The target is a bacterial GCN5-related N-acetyltransferase: MMEWHWLPFQELSTVQLYAAMQLRQRVFVLEQTCVFQDADGIDLHSWHGLGYLPNGELGAYARIVPPGQAFHLPSIGRVVTAPELRGKSAGYELMQQAMAQTARLFPGHDVKIGAQAHLQRFYSRFGFQPVGELYDEDGISHIHMIAPAAP

The starting design is a 92-residue minibinder: GKILSNEEQFKKYEKRLSKNPELIKEYREKLDSMNPKLKKVMKMYLDGEIKDIDEFIDAVMDVMDDEILFETDFYYIMIMVYVLKKIKEENQ

Co-folded model of the target and the binder:
Amino acid sequence: MMEWHWLPFQELSTVQLYAAMQLRQRVFVLEQTCVFQDADGIDLHSWHGLGYLPNGELGAYARIVPPGQAFHLPSIGRVVTAPELRGKSAGYELMQQAMAQTARLFPGHDVKIGAQAHLQRFYSRFGFQPVGELYDEDGISHIHMIAPAAP
Amino acid sequence: GKILSNEEQFKKYEKRLSKNPELIKEYREKLDSMNPKLKKVMKMYLDGEIKDIDEFIDAVMDVMDDEILFETDFYYIMIMVYVLKKIKEENQ
Repeated sequence: MMEWHWLPFQELSTVQLYAAMQLRQRVFVLEQTCVFQDADGIDLHSWHGLGYLPNGELGAYARIVPPGQAFHLPSIGRVVTAPELRGKSAGYELMQQAMAQTARLFPGHDVKIGAQAHLQRFYSRFGFQPVGELYDEDGISHIHMIAPAAP
Repeated sequence: GKILSNEEQFKKYEKRLSKNPELIKEYREKLDSMNPKLKKVMKMYLDGEIKDIDEFIDAVMDVMDDEILFETDFYYIMIMVYVLKKIKEENQ
């Protein structure tokens, strides 16, 4: 298990911000070979989830985007785990933490995400249901999904 | 945009993978240390039980759980299929 900190942008230390951006670039840009503007300005308005390994390294990251930035609903994005944690349930731990934290930050709000279409069955386990039509992003089929507010 | 089949999506991404041989080498070196559920699916591909990316996706999603959730990301599925295709080509 990792040690989780959820911080709004203004409370991140420079080291925490650097670690988050390093991990995002390592996975999205270098490993997944996606050329895009990762630092898209939404970070400035978001809560940043930092999952630390016992050795002090950042093992996982996600951001919670407030209502009115990406969607009228709050959202979870930039979901990433360090390659060294693959096969060790780090991605599931990250999603559990992000869903729980989103519910604490925005009680009574449904949550909206953009999901890779083949992962719909997985996200349905967190209460997400598809909305709208399939759309293309970087050559991969996606669909928006909404999960109802936590009780 | 136009919705692509999984094979069309893979073919488009394949061009990016072919330009990144260090990434492919790194993945190939880590195959033996991967989660056993994923290794089983990869073995089924190498043995011919799984013939294309659609069948590979189905098999991965059938074994998906909290231990390998992130590895089911489509980018990683495409990398796995690409590496396995290269291994099969070498074995011919």

The site spans target Glu31 to Thr33, a stretch from target Val79 to Tyr92, a patch around target His118, Arg121 and Phe122, and target Leu134 to Ser141. The binder meets it with the loop between helices 4 and 5, flanked by helices 1, 2, 4 and 5. All structures are computed, and each change in binding reflects how a prediction model rates the interface rather than a measurement.

Each trial mutates the parent, the best design so far. Target residues are labelled as such, and all others belong to the binder.

Trial 1. What does R16I, in helix 1, do to the starting design?

Prediction: It is a poorer predicted binder. Arg16 hydrogen-bonds to the backbone of target Thr33, whereas isoleucine can only rest against that residue. Gln9 and Tyr75 also lose contact with target Ile140. The missing hydrogen bond may contribute, and Arg16 stays.

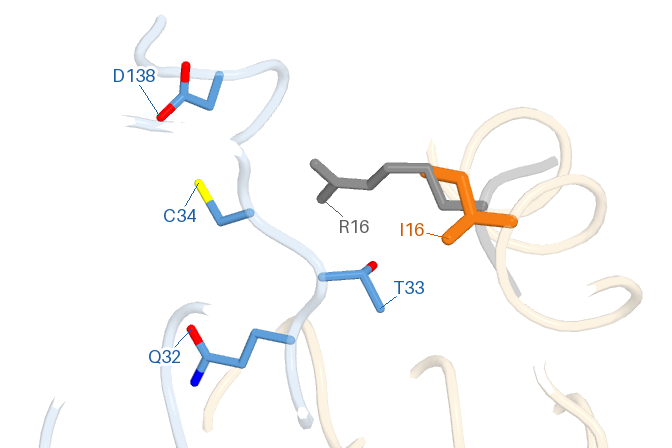
R16I beside target Gln32, Thr33 and Asp138, with the old side chain gray, the new one orange and target residues blue. Each close-up shows one of several predicted models, with close polar atoms joined by dashes; the text follows the consensus of the predictions, so the two can differ.

Trial 2. How do the loop mutations M34Y, I68G and F70S fare together?

Prediction: The modelled interaction gets stronger. Phe70 lies against target Val79 and Val80; with serine there, the binder shifts and forms a backbone-to-backbone hydrogen bond with target Lys88. Position 68 only grazes the target before and after, and position 34 has no steady contact. Phe10 now reaches target His118. Smaller side chains may let the loop settle closer, though no mutation is isolated. All three enter the parent.

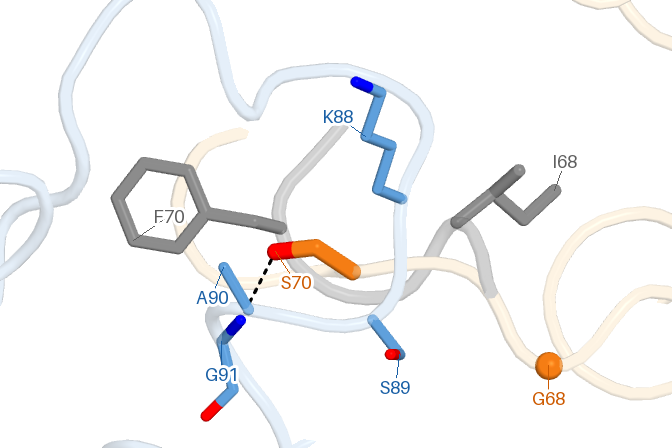
F70S and I68G near target Lys88 to Gly91, with the old binder laid onto the new pose.

Trial 3. What follows from M61D and E67Y in helix 4?

Prediction: A large predicted loss follows, and the parent stands. Met61 lies against target Arg121, while Glu67 has no steady partner. The variant cannot be placed reliably, so its contacts are unknown. Aspartate's charge might seem to suit arginine, but it lacks methionine's long nonpolar surface.

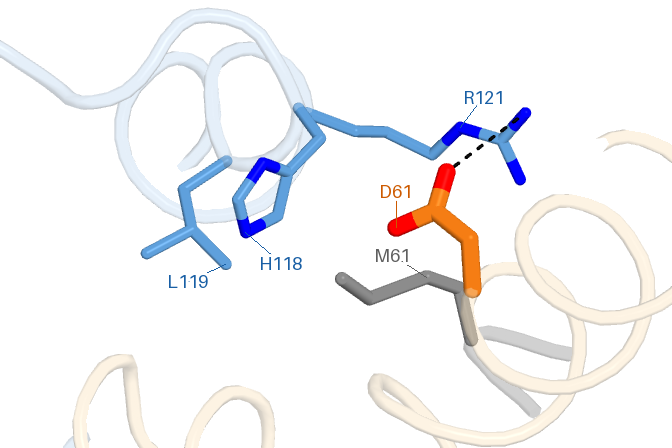
M61D with target His118, Leu119 and Arg121.

Trial 4. How does the parent respond to Q9R, L23I and E71K?

Prediction: The variant is expected to be a much weaker binder and is dropped. In the parent, Gln9 in helix 1 touches target Ile140, Leu23 in helix 2 touches target Glu31, and loop residue Glu71 meets target Phe122. No dependable arrangement emerges afterward. Reversing a charge in the central loop is a plausible but unproven cause.

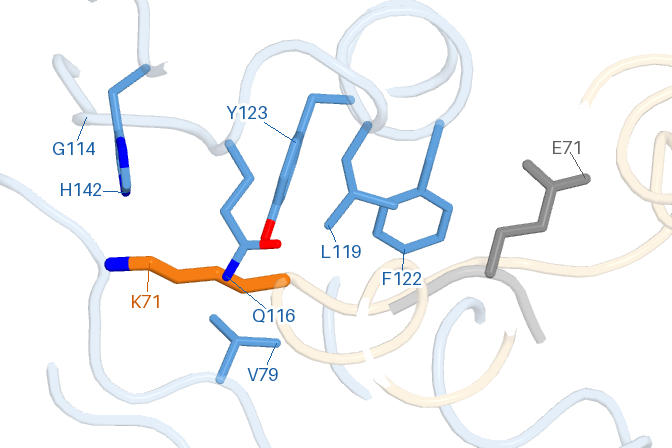
E71K near target Val79, Phe122 and Tyr123, with the variant laid onto the parent's pose.

Trial 5. What is the effect of F10I alone, in helix 1?

Prediction: It is predicted to diminish binding sharply, so Phe10 stays. The ring rests against target His118, while isoleucine finds no steady contact. The binder shifts, and Arg16 loses its hydrogen bond to target Thr33. A shorter, branched side chain probably supports this orientation less well.

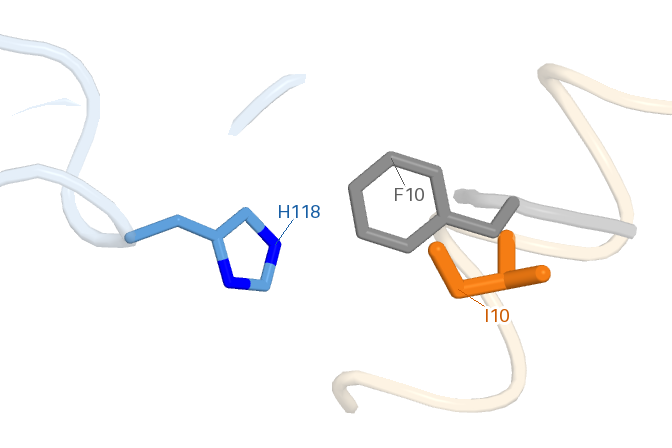
F10I beside target His118.

Trial 6. What happens with G1H, at the binder's N-terminus?

Prediction: The modelled interaction gets weaker, and Gly1 is retained. Neither residue holds a steady target contact, so local contacts do not explain the result. Elsewhere, Phe10 leaves target His118 as Asn6 bonds to it, and Tyr13 moves its hydrogen bond from the backbone of target Glu31 to that of target Gln32.

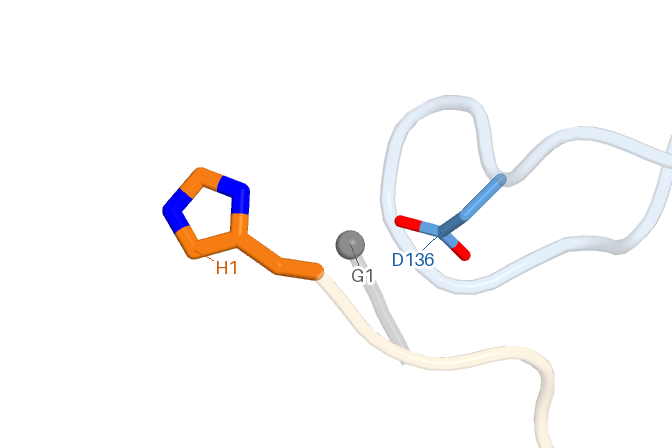
G1H with target Asp136.

Trial 7. How do M61L, S70R and F74L compare with the parent?

Prediction: They make a far poorer predicted binder and are discarded. Met61 normally contacts target Arg121, the Ser70 backbone bonds to target Lys88, and Phe74 in helix 5 leans on target His118. The variant's placement is uncertain. Arginine may crowd the loop, but either leucine could also matter.

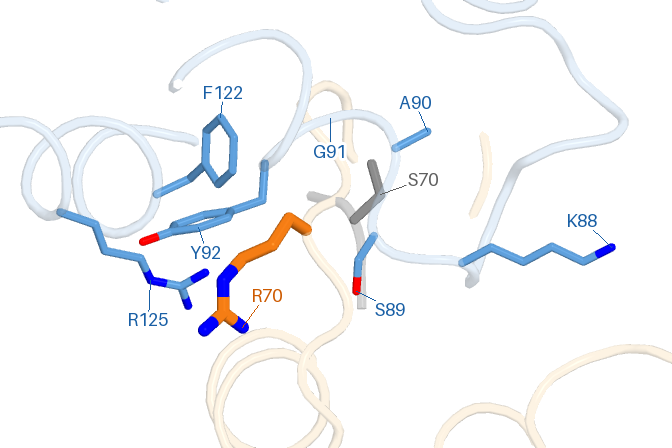
S70R near target Lys88, Gly91, Tyr92 and Phe122.

Trial 8. What if F10I is combined with the loop mutations N35D and T72D?

Prediction: The predicted loss is large, leaving the parent unchanged. Phe10 contacts target His118, Thr72 sits against target Val79 and Phe122, and Asn35 has no lasting contact. The variant finds no reliable fit. Since F10I is very costly alone, this says little about either aspartate.

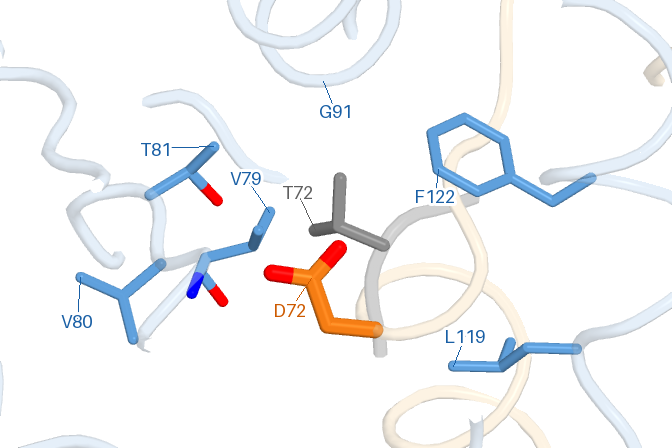
T72D near target Val79, Thr81 and Phe122, with the variant laid onto the parent's pose.

Trial 9. What about T72D paired with Y13F in helix 1?

Prediction: Predicted binding is about the same, and neither is kept. Asp72 leaves target Val79 and Phe122 for hydrogen bonds with target Thr81 and a salt bridge with target Arg86. Phe13, lacking a hydroxyl, loses the bond to the backbone of target Glu31 but stays against that residue. New polar contacts need not add up to a net gain.

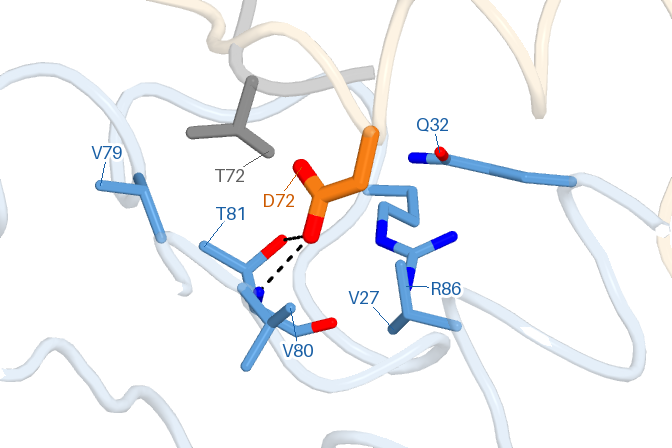
T72D near target Val80, Thr81 and Arg86, with the old binder laid onto the new pose.

Trial 10. Where do R16K and G68L leave the design?

Prediction: The modelled interaction gets much weaker, so the parent remains. Arg16 hydrogen-bonds to target Thr33, and Gly68 skims target Lys88 and Ser89. The variant's contacts cannot be assigned with confidence. Glycine permits backbone turns that leucine resists, which could matter in this loop.

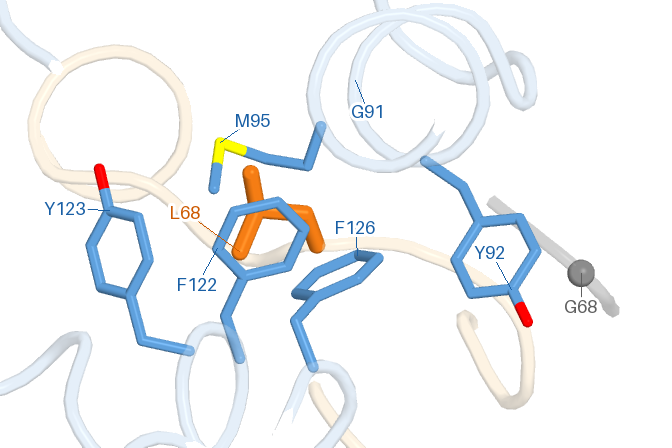
G68L near target Gly91, Tyr92 and Phe122, with the variant laid onto the parent's pose.

Trial 11. What do K12R in helix 1 and K30Y in helix 2 do?

Prediction: They are predicted to boost binding, and both join the parent. Lys30 only brushes target Pro83, whereas Tyr30 lies against target Pro83 and Glu84. Position 12 goes from no steady contact to grazing target Gly139. Tyr27 also gains contact with target Pro83, and Tyr34 with target Arg86. Aromatic rings sit well on proline, making Tyr30 the likelier contributor, though it is not tested alone.

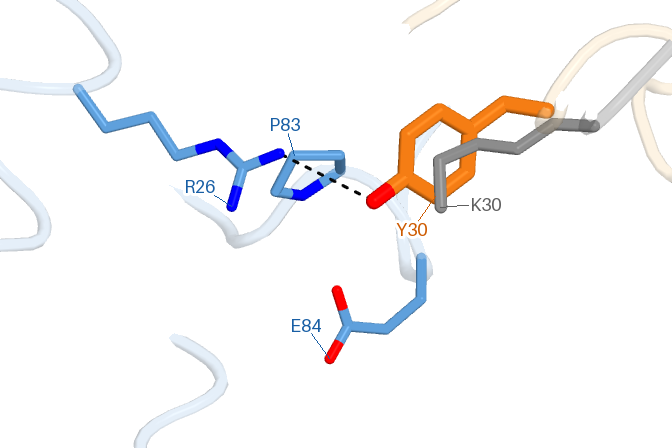
K30Y with target Arg26, Pro83 and Glu84.

Trial 12. How does R16K fare alongside Y27F in helix 2?

Prediction: The modelled interaction is essentially unchanged, and the parent is kept. Lys16 gives up the hydrogen bond to target Thr33. Phe27 loses tyrosine's bonds to target Arg26 and Glu31 but keeps its ring against target Glu31 and Pro83. These bonds seem dispensable here, which points tentatively to G68L in trial 10 and suggests that R16I costs more than a hydrogen bond, perhaps through lost charge or reach.

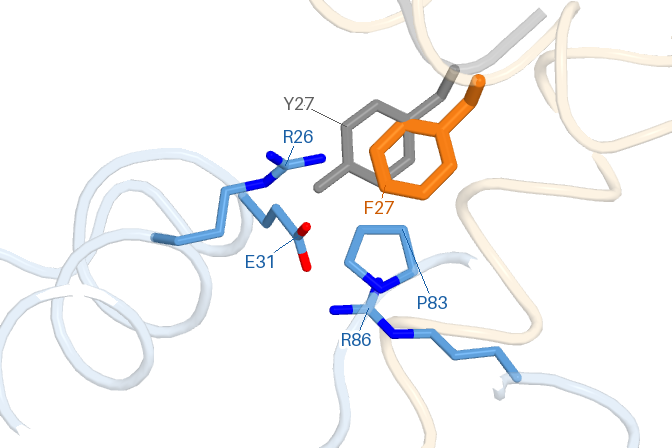
Y27F among target Arg26, Glu31, Pro83 and Arg86.

Trial 13. What results from I57N and D65Q in helix 4, together with F74T?

Prediction: This is a much poorer predicted binder and is set aside. In the parent, Ile57 and Phe74 both contact target His118, while Asp65 forms salt bridges with target Arg121 and Arg125. The variant has no trustworthy placement. Removing nonpolar surface and a complementary charge could each contribute.

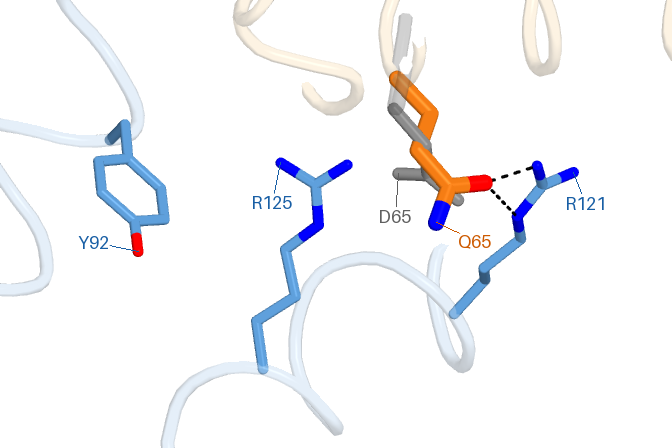
D65Q with target Tyr92, Arg121 and Arg125.

Trial 14. How do Q9F, D62Q and Y76D, in helices 1, 4 and 5, affect the design?

Prediction: They bring a large predicted loss and are not kept. Phe9 touches target Ile140 but cannot make glutamine's hydrogen bond to the backbone of target Ser141. Gln62 loses the salt bridge to target Arg121. Asp76 keeps tyrosine's contact with target Arg86 and adds a salt bridge, yet sits near the like charge of target Glu31. Lost bonds and repulsion may outweigh the new pairing.

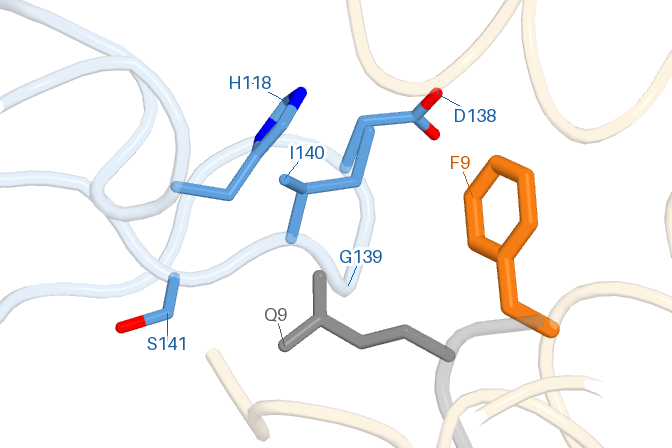
Q9F near target Gly139, Ile140 and Ser141.

Trial 15. What is the outcome of Y27F, Y34V and M61Q?

Prediction: The variant is expected to be a far weaker binder, so the parent stays. The binder shifts, Phe27 holds none of Tyr27's contacts, and Val34 loses tyrosine's hold on target Arg86 and Gly87. Gln61 still meets target Arg121 and adds a bond to the backbone of target His118. Because Y27F is tolerated in trial 12, suspicion falls on the other mutations or the combination.

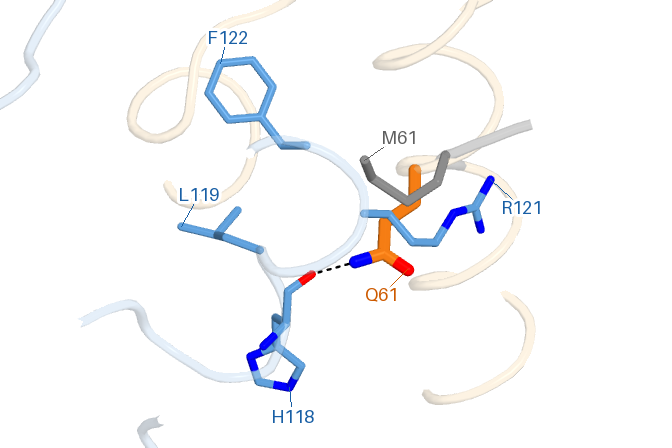
M61Q with target His118, Leu119, Arg121 and Phe122.

Trial 16. What does Y13F do on its own?

Prediction: It gives a better predicted binder and becomes part of the parent. Tyr13 bonds to the backbone of target Glu31 and touches target Gln32; Phe13 drops the bond and lies against both. Arg12 gains a salt bridge and a hydrogen bond with target Asp138, and Arg16 bonds to the backbone of target Thr33. Removing the hydroxyl may let helix 1 seat better. The neutral result in trial 9 could reflect T72D or the different parent.

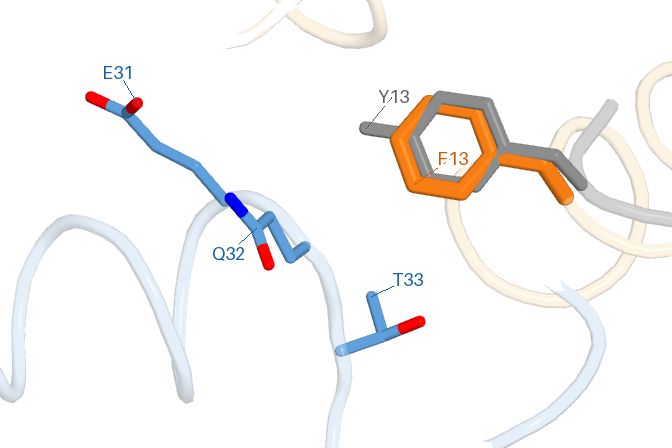
Y13F beside target Glu31, Gln32 and Thr33.

Trial 17. What comes of Y30L with Y76F?

Prediction: The pair is predicted to diminish binding greatly and is dropped. Leu30 scarcely reaches target Pro83, where Tyr30 covers target Pro83 and Glu84. Phe76 keeps the contact with target Arg86 and adds target Pro83. Farther away, Asn6 and Gln9 lose hydrogen bonds. Losing the ring at position 30 is a plausible cause, but Y76F cannot be excluded.

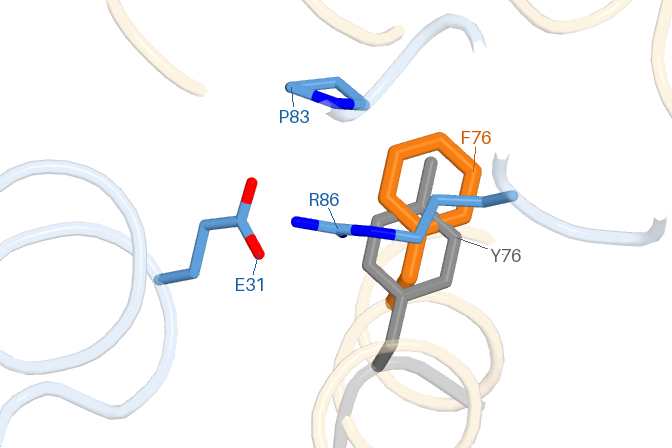
Y76F with target Glu31, Pro83 and Arg86.

Trial 18. How does the parent respond to R16T, D58N and Y75D?

Prediction: The modelled interaction gets far weaker, and the parent stands. Thr16 still touches target Thr33 but loses arginine's hydrogen bond there and its salt bridge with target Asp138. In helix 5, Asp75 meets target Gln32, whereas Tyr75 lies against target His118 and Ile140. Position 58 in helix 4 grazes target Arg121 either way, so the other two mutations seem the likelier causes.

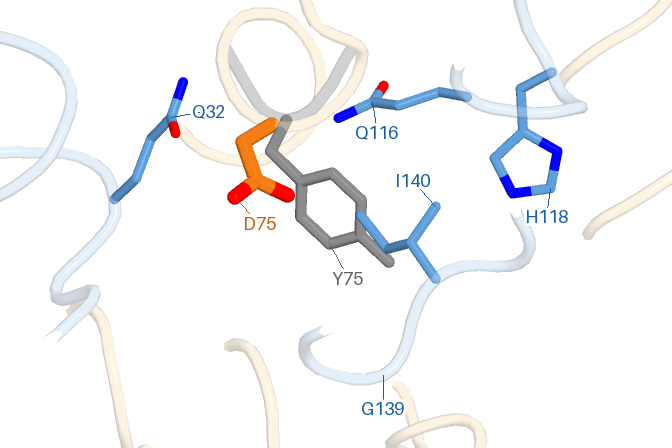
Y75D near target Gln32, His118 and Ile140.

The best design overall comes from trial 16 and is a far better predicted binder than the start. It carries K12R, Y13F, K30Y, M34Y, I68G and F70S: GKILSNEEQFKRFEKRLSKNPELIKEYREYLDSYNPKLKKVMKMYLDGEIKDIDEFIDAVMDVMDDEGLSETDFYYIMIMVYVLKKIKEENQ

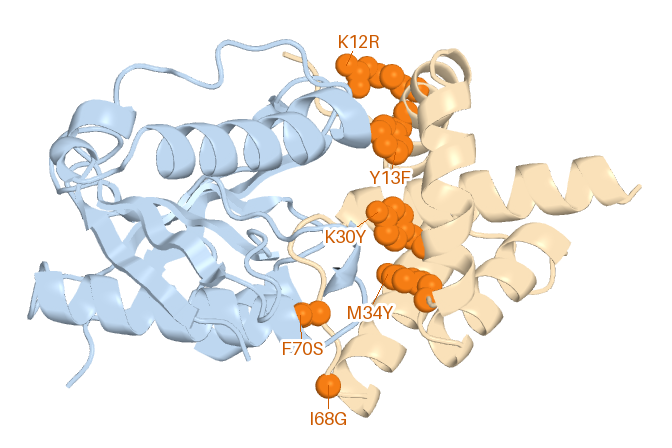
The whole final complex, with the target pale blue, the binder pale orange and side chains that differ from the start as orange spheres.

Against this target, the predictions favor small loop residues at positions 68 and 70, with Ser70 hydrogen-bonding to the backbone of target Lys88, Gly91 and Tyr92. Around that loop they favor aromatic and nonpolar surfaces: Phe13 against target Glu31 and Gln32, rings at 27 and 30 against target Pro83, Tyr34 and Tyr76 against target Arg86, Met61 along target Arg121, and Ile57, Phe74 and Tyr75 around target His118. Complementary charges complete the interface, with Arg12 and Arg16 facing target Asp138, Asp62 facing target Arg121, and Asp65 bridging target Arg121 and Arg125.

Single mutations support phenylalanine over tyrosine at 13 and argue against histidine at 1 and isoleucine at 10 or 16, even though Phe10 has no steady target contact in the final complex. The remaining advice rests on combined mutations and is less certain: the predictions disfavor bulk at 68 or 70, a positive charge at 71, removing the helix 4 acids at 62 and 65, and trading interface rings for smaller or acidic side chains.